# Minibinder design against a putative Theileria UMP-CMP kinase

Target, a putative UMP-CMP kinase from Theileria: MPASGKTTISYKLEEIFGFKHISAGECLREEMDDSNSQYSSLIRSYIDKGEIVPGHITLSLMRKKINSFGWGKTVVTIDGFPRNLDNVQCWVREMSDIVEVINLICFVCSEETIKDRLKHRTEEMERSDDKLSVLENRLRVFRDQTDPVVLCFNAASKCLTINADAPREEVWDQVDRYIQSLGYKHVN

Starting minibinder: MKKYTENDLFMKALLVVASVVQESLQDEELLKILSNDEEMLEFAKKLAEKYGITEEELFERVMKEVEKLMENEAFKKFREKVKEELEKRNQ

Co-folded model of the target and the binder:
């Protein structure tokens, strides 16, 4: 879900459990801003509209990050992937026989809460009707393209659903308890 | 002949079932498939073949995982909602 705080949680997972974090969105933004990239214009066109970038592009960027960590050395958290069926297909083709998927963590937040959080940020930094329009399209994309994927992970008992309407401390407590229930320990 | 990991079988089955859902939601005629177990399974078999899941042992093992996903309560609840919507449209 957009504006659900999942990136903040991913950074805490790295701090507290030593997991390596990959943000698909950051990978895409870095590539989009690279004037030498063959993908820059294409990525920009999808992101500007709130649409999902083709999975083979996103996955190639994420693989570069995994290469830099070293294969087989740690648990990796990936934020913002998979978001649709194309993403899953790319993963099945390129990753599913070499990387084990432990679980999907789904942060569910009411649309009113998401809009309130983004409206507050917009008023603090800058106003933009285009930013709200992009948010509304991202919510539509999530419903139409991401929800079928989440349903199937849930049907496989591989989806932890987190109520992100709660304060960030309570959201973290839910994630922390879940990760520890899988057998992982704080690195501190 | 080839050995397959449990994760690979799961992810392939997930791909197939998610494809059934997504394609059915985009086409009103296909939406009716979600209310019929046999038609849904047949459509899932066609999608598995589309994704290259055609070797006999792989196909059988992936489809077994597909059936498990389709029997799950969360998926059944989704299908019941679809059936109710189709009945309202036919009234």
């Amino acid at each position: 879900m957009p504006a659900s705080g999942k990136t903040t949680i991913s950074y805490k997972l790295e701090e507290i459990f030593g997991f390596k974090h990959i943000s698909a969105g950051e990978c895409l933004r870095e590539e989009m801003d690279d004037s030498n990239s063959q993908y820059s214009s294409l990525i920009r066109s999808y992101i500007d509209k709130g649409e999902i970038v083709p999975g083979h592009i996103t996955l190639s960027l994420m693989r570069k990050k995994i290469n830099s960590f070293g294969w087989g050395k740690t648990v990796v958290t990936i934020d913002g992937f998979p978001r649709n069926l194309d993403n899953v297909q790319c993963w099945v083709r390129e990753m599913s026989d070499i990387v084990e998927v432990i679980n999907l963590i789904c942060f569910v937040c009411s649309e009113e809460t998401i809009k309130d959080r983004l409206k507050h940020r917009t008023e603090e930094m800058e106003r933009s009707d285009d930013k709200l329009s992009v948010l509304e399209n991202r919510l539509r994309v999530f419903r139409d393209q991401t929800d079928p994927v989440v349903l199937c992970f849930n049907a496989a008992s591989k989806c932890l659903t987190i109520n992100a309407d709660a304060p960030r401390e309570e959201v973290w407590d839910q994630v922390d308890r879940y990760i520890q229930s899988l057998g992982y320990k704080h690195v501190n | 002949m080839k050995k397959y990991t449990e994760n690979d079988l799961f992810m392939k089955a997930l791909l197939v079932v998610a494809s059934v859902v997504q394609e059915s939601l985009q086409d009103e005629e296909l939406l009716k498939i979600l209310s019929n177990d046999e038609e849904m399974l047949e459509f899932a078999k066609k999608l598995a073949e589309k994704y290259g899941i055609t070797e006999e042992e792989l196909f059988e093992r992936v489809m077994k995982e597909v059936e498990k996903l389709m029997e799950n309560e969360a998926f059944k609840k989704f299908r019941e909602k679809v059936k109710e919507e189709l009945e309202k449209r036919n009234q």

All structures and binding outcomes here came from a prediction model, and none was measured in an experiment.

## The edges of the interface

Phe75Glu, in binder helix 5, gave a large predicted loss against the starting design. The phenylalanine had rested against target Leu151, and with glutamate the model could not place the binder reliably. A charged group was probably a poor partner for that nonpolar side chain.

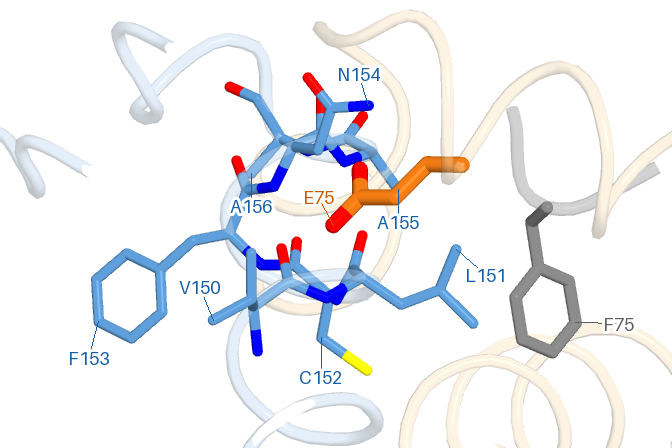
Phe75Glu laid onto the earlier pose near target Leu151, with the old side chain gray, the new one orange and target residues blue. Throughout, dashed lines are the polar contacts of just the one model drawn; the text counts only contacts that most of the models share.

Ser19Tyr, in helix 1, was less likely to bind, by the model. Serine had only grazed target Leu85, whereas tyrosine lay against it and hydrogen-bonded to target Gln89. Binder Ala18 also reached Leu85, but binder Leu15 lost it, so the ring may have disturbed the existing fit.

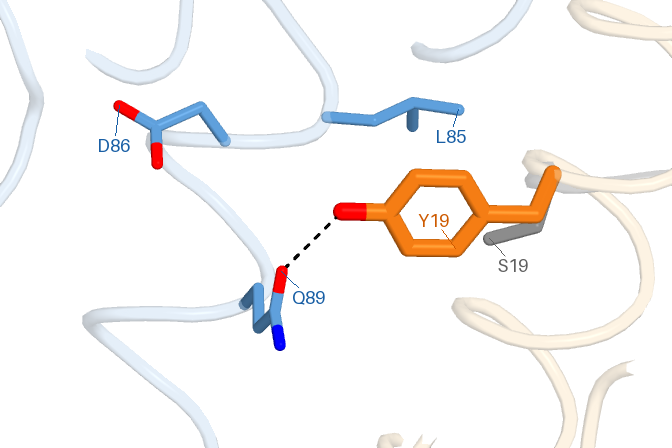
Ser19Tyr beside target Leu85, Asp86 and Gln89.

Leu69Met, in helix 4, brought a predicted gain and became the best design so far. Methionine kept leucine's contacts with target Ala155 and Ala156 and added target Cys152. Binder Phe10, Ala18 and Phe75 each gained a contact too, suggesting that the longer, flexible chain let this nonpolar surface settle more closely.

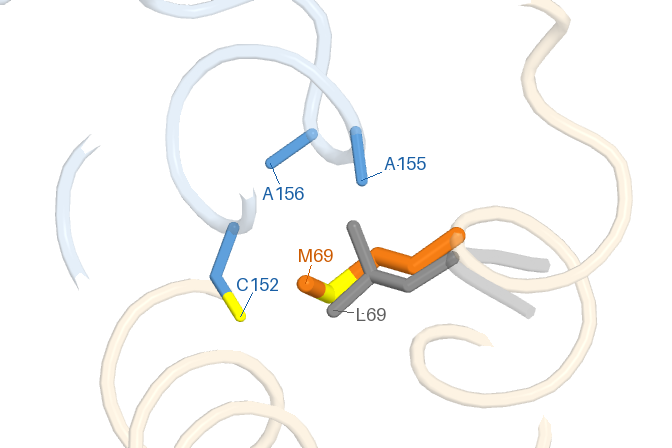
Leu69Met with target Cys152, Ala155 and Ala156.

Asp8Tyr/Phe78Glu produced a large predicted loss. In helix 1, Asp8 had hydrogen-bonded to target Ser96, while in helix 5, Phe78 had touched target Leu151. The variant had no dependable bound arrangement. A second trial of glutamate beside Leu151 was a plausible cause, but the mutations could not be separated.

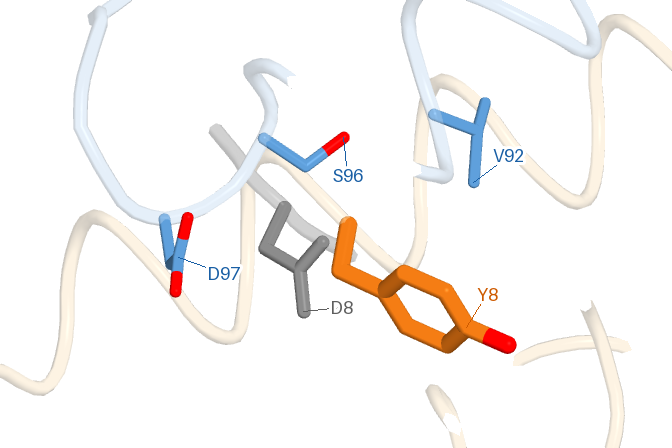
Asp8Tyr near target Val92, Ser96 and Asp97.

## The target-facing side of helix 1

With Leu14Ala/Val17Asp, the model again predicted a large loss. Binder Leu14 had sat against target Val88, Cys152 and Phe153, and binder Val17 against Cys152. No convincing complex emerged, perhaps because the pair both removed hydrophobic bulk and brought a charge to the same patch.

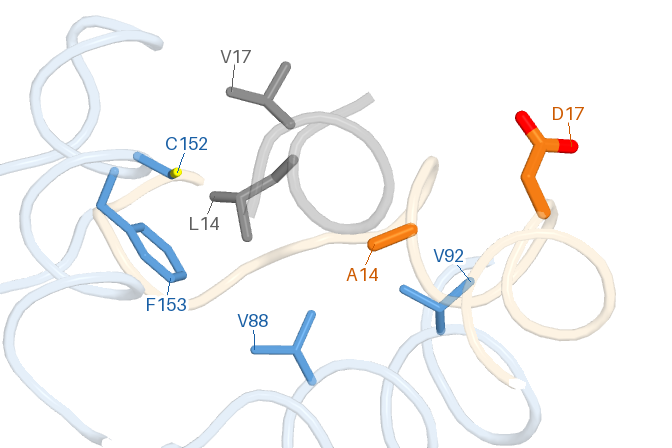
Leu14Ala/Val17Asp laid onto the earlier pose, with target Val88, Val92, Cys152 and Phe153.

Leu14Phe was a predicted loss. The ring kept leucine's partners and added target Val149, and binder Ala74 reached target Asn154. However, binder Phe10 lost target Val101 and Phe153, and binder Ala18 lost target Cys152. The extra bulk seemed to come at the expense of its neighbors' fit.

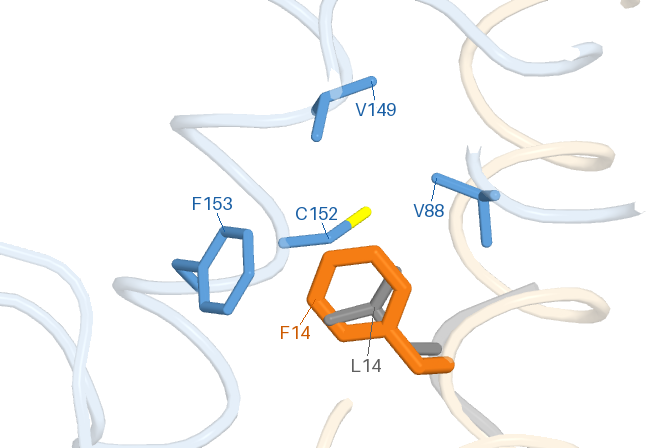
Leu14Phe among target Val88, Val149, Cys152 and Phe153.

Lys12Arg left predicted binding essentially unchanged and was not kept. Lysine had only brushed target Val92 and Ser96. Arginine leaned more fully on Val92, but swapping one long, positive side chain for another apparently mattered little.

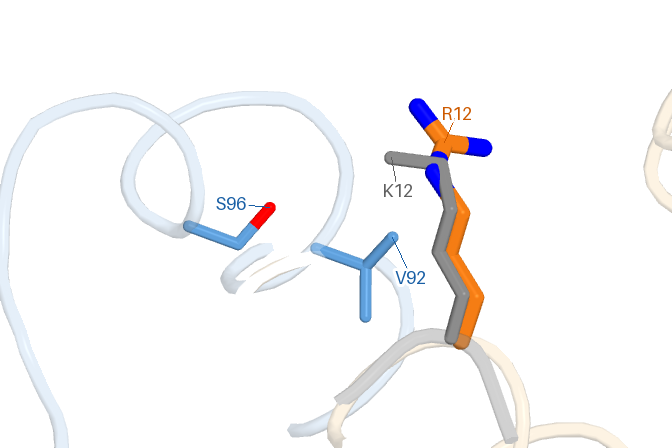
Lys12Arg beside target Val92 and Ser96.

Met11Gln was more likely to bind, by the model, and joined Leu69Met in the best design so far. Methionine had touched target Val92, Ser96 and Val101. Glutamine kept the last two and hydrogen-bonded to target Trp91 and the backbone of target Val99. Its amide, able to both donate and accept hydrogen bonds, probably satisfied polar groups that methionine could not. The gain came even though binder Asn7 lost its bonds to the target's Ser96 and Val99 backbone, and binder Leu15 lost target Leu85.

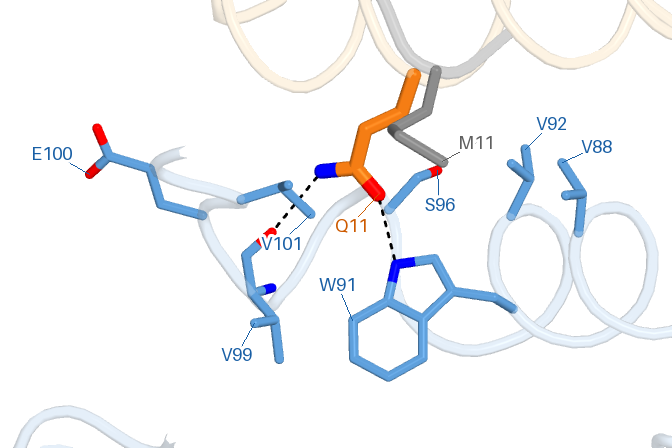
Met11Gln with target Trp91, Val92, Ser96, Val99 and Val101.

Leu25Gln made no real difference to the prediction and was set aside. Leucine had been just within reach of target Pro148, and glutamine skimmed Pro148 and target Leu85. The position was probably too peripheral for its polarity to count.

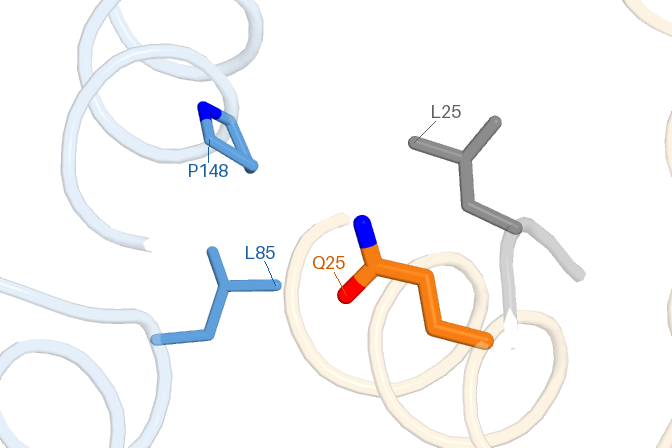
Leu25Gln near target Leu85 and Pro148.

Phe10Glu/Ala18Val also came out about level in predicted binding and was not carried forward. Binder Phe10 had covered target Val101, Phe153, Ala156 and Lys158, whereas glutamate kept only Lys158, forming a salt bridge. At position 18, valine added target Leu85 and Val149 to alanine's contact with Cys152. The mutations may have offset each other, or both may have been neutral.

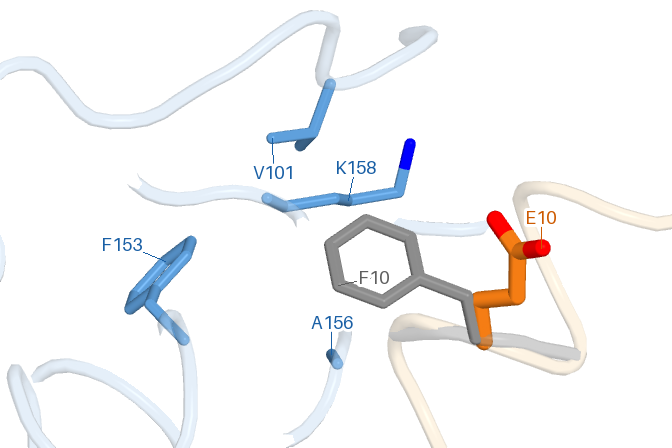
Phe10Glu with target Val101, Phe153, Ala156 and Lys158.

## The start of helix 1

Asp8Thr led to a predicted loss. Aspartate had hydrogen-bonded to target Ser96 and nestled against both it and target Asp97. Threonine made only a hydrogen bond to the Ser96 backbone, so its short, branched side chain may have covered this loop less well.

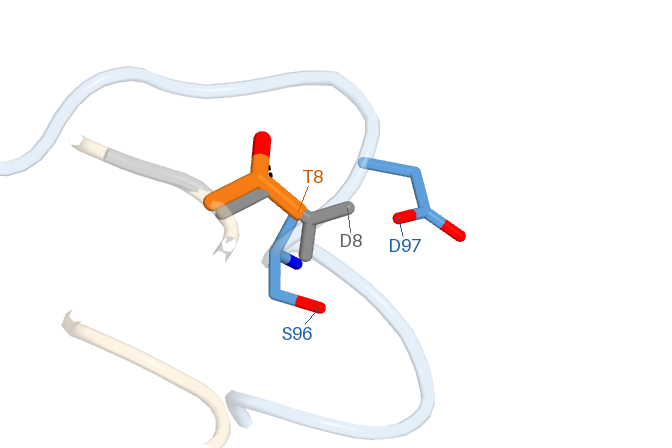
Asp8Thr beside target Ser96 and Asp97.

For Asp8Lys, the predicted loss was large. In place of aspartate's contacts with target Ser96 and Asp97, the model found no trustworthy binding position at all. A positive charge near Asp97 might have been expected to help, and the contacts did not explain the result.

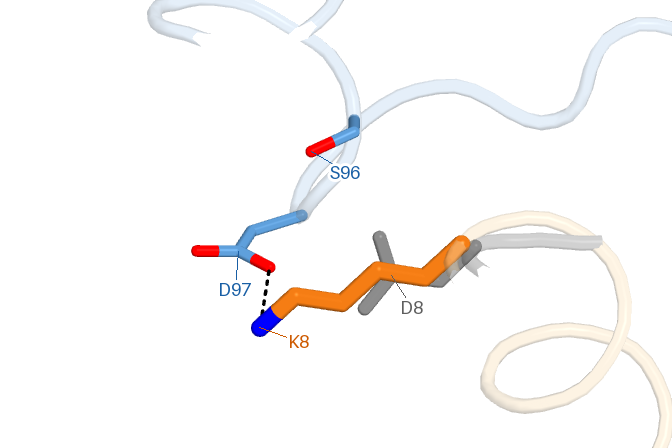
Asp8Lys near target Ser96 and Asp97.

Phe10Glu/Gln11Phe was much less likely to bind, by the model. Glutamate again traded Phe10's nonpolar contacts for a salt bridge with target Lys158. Binder Phe11 touched target Trp91, Ser96, Val101 and Phe153 but lacked glutamine's hydrogen bonds. Binder Asn7 and Leu15 regained their earlier contacts, which did not make up the difference. Since Phe10Glu had been tolerated alongside Ala18Val, losing the amide was the likelier cause, though neither mutation was tested alone.

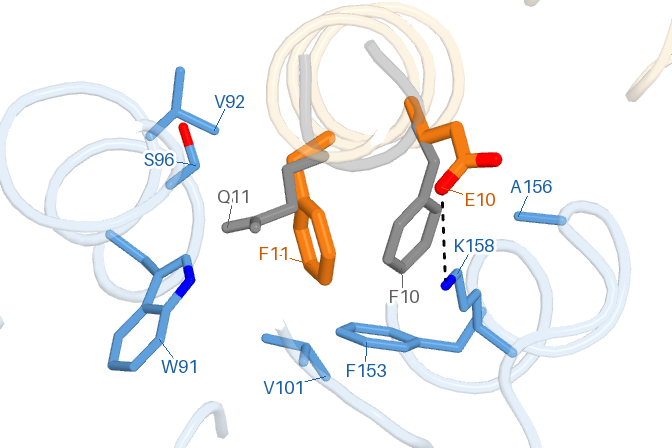
Gln11Phe and Phe10Glu with target Trp91, Ser96, Val101, Phe153 and Lys158.

## The binder's loop at position 72 and other sites

Ala18Asp/Asn72Met resulted in a large predicted loss. Binder Ala18 had touched target Cys152. Binder Asn72, in the loop between helices 4 and 5, had hydrogen-bonded to the backbone of target Asn154 and rested on target Ala155. The variant's placement was uncertain. A charge beside Cys152 could have been responsible, as could the altered loop.

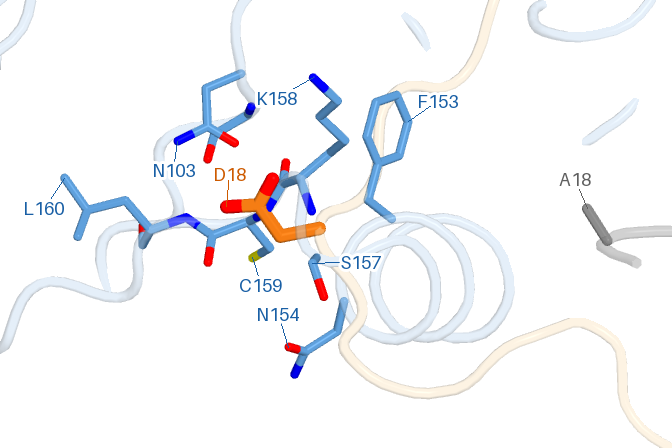
Ala18Asp laid onto the earlier pose, with target Phe153, Asn154, Ser157 and Lys158 among the residues drawn.

A large predicted loss also followed Asn72Glu/Phe78Tyr. These mutations replaced the binder's link to the target Asn154 backbone and added a hydroxyl to the ring touching target Leu151. With no reliable complex to inspect, neither could be singled out.

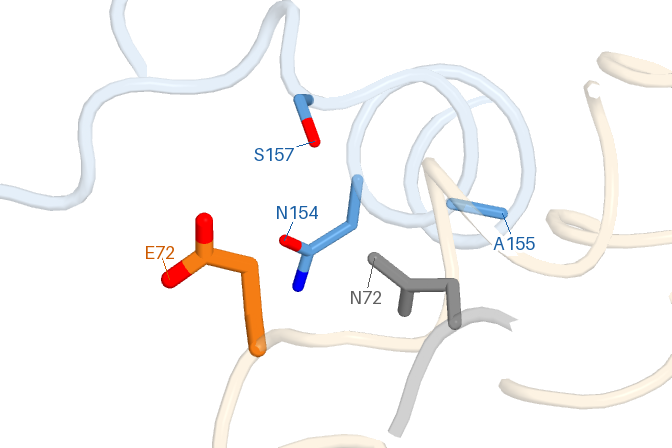
Asn72Glu laid onto the earlier pose near target Asn154, Ala155 and Ser157.

Asp8Gln/Leu47Gln gave a predicted gain, and both mutations entered the best design so far. Binder Gln8 gave up aspartate's contacts with target Ser96, stayed against target Asp97 and hydrogen-bonded to its backbone. A neutral amide with enough reach may have suited this acidic spot, although removing the negative charge had not been sufficient with threonine or lysine. Position 47, in helix 3, had no persistent target contact before or after, but an indirect contribution remained possible.

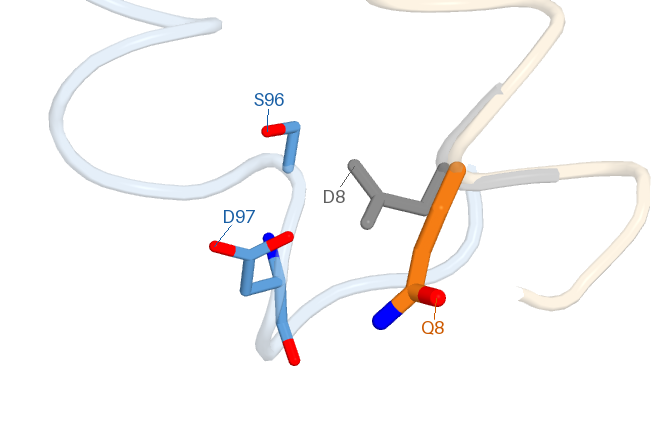
Asp8Gln with target Ser96 and Asp97.

The model rated Val17Tyr/Asn72Thr less likely to bind. Tyrosine kept valine's contact with target Cys152 and added target Ala155, while threonine stayed on Ala155 without asparagine's bonds to the target's Asn154 and Ala155 backbone. Binder Val21 gained Cys152, but binder Met69 lost it, and binder Phe75 lost target Leu151 and Ala155. The large ring may have crowded those two residues aside, though its effect was not isolated.

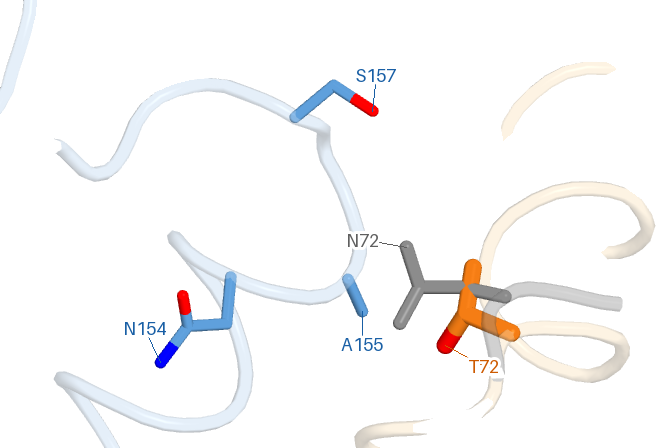
Asn72Thr near target Asn154, Ala155 and Ser157.

Asn72Asp yielded no appreciable predicted change and was not adopted. Aspartate still touched target Ala155 but lost the hydrogen bonds to the Asn154 and Ala155 backbone. Those bonds therefore appeared dispensable, which pointed toward the partner mutations in the earlier pairs without clearing methionine, glutamate or threonine at this position.

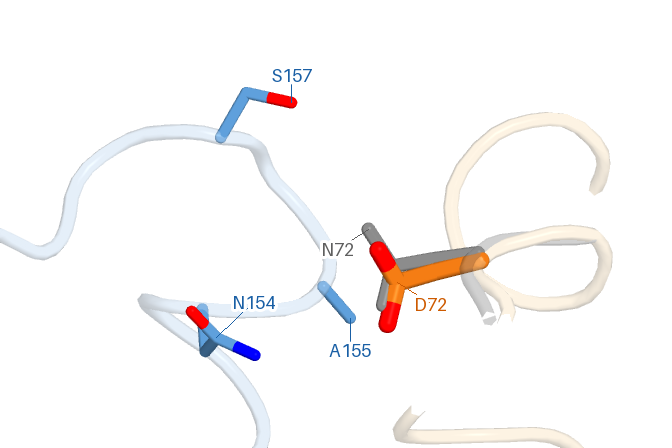
Asn72Asp near target Asn154, Ala155 and Ser157.

## The final design and what the target wants

The best design overall carried Asp8Gln/Met11Gln/Leu47Gln/Leu69Met. By the model, it was far more likely to bind than the starting design, and its interface was predicted with confidence.

Final minibinder: MKKYTENQLFQKALLVVASVVQESLQDEELLKILSNDEEMLEFAKKQAEKYGITEEELFERVMKEVEKMMENEAFKKFREKVKEELEKRNQ

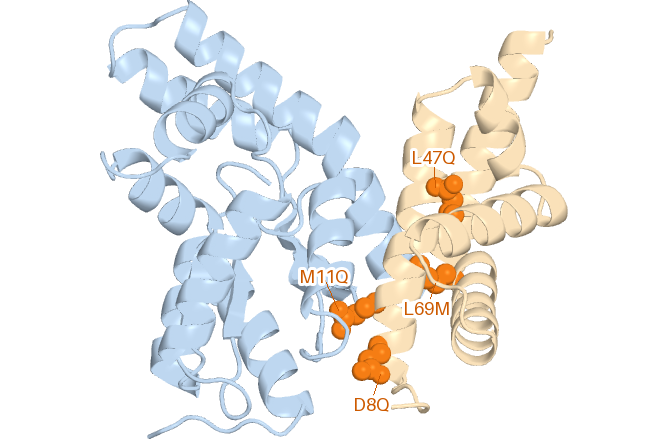
The final complex, with the target pale blue, the binder pale orange and side chains that differ from the start as orange spheres.

The predictions favored a close-fitting nonpolar surface over the target's helices. Binder Leu14, Val17, Ala18 and Met69 surrounded target Cys152, Leu15 lay on target Val88 and Val92, and Phe75 and Phe78 covered target Leu151. Methionine was preferred to leucine at 69, and leucine to phenylalanine at 14.

At target Trp91 and the loop from Ser96 to Val101, the predictions favored neutral amides able to reach backbone groups. The evidence was clearest for binder Gln11, and Gln8 was supported only together with Gln47. Binder positions 10, 12, 25 and 72 tolerated some substitutions, though position 10 did so only alongside Ala18Val.

The model disfavored acidic residues facing target Leu151 or Cys152, most directly at binder position 75, as the other cases involved paired mutations. It also disfavored threonine or lysine at 8, and new aromatic rings at 14, 19 and possibly 11 and 17, even where those rings added contacts of their own.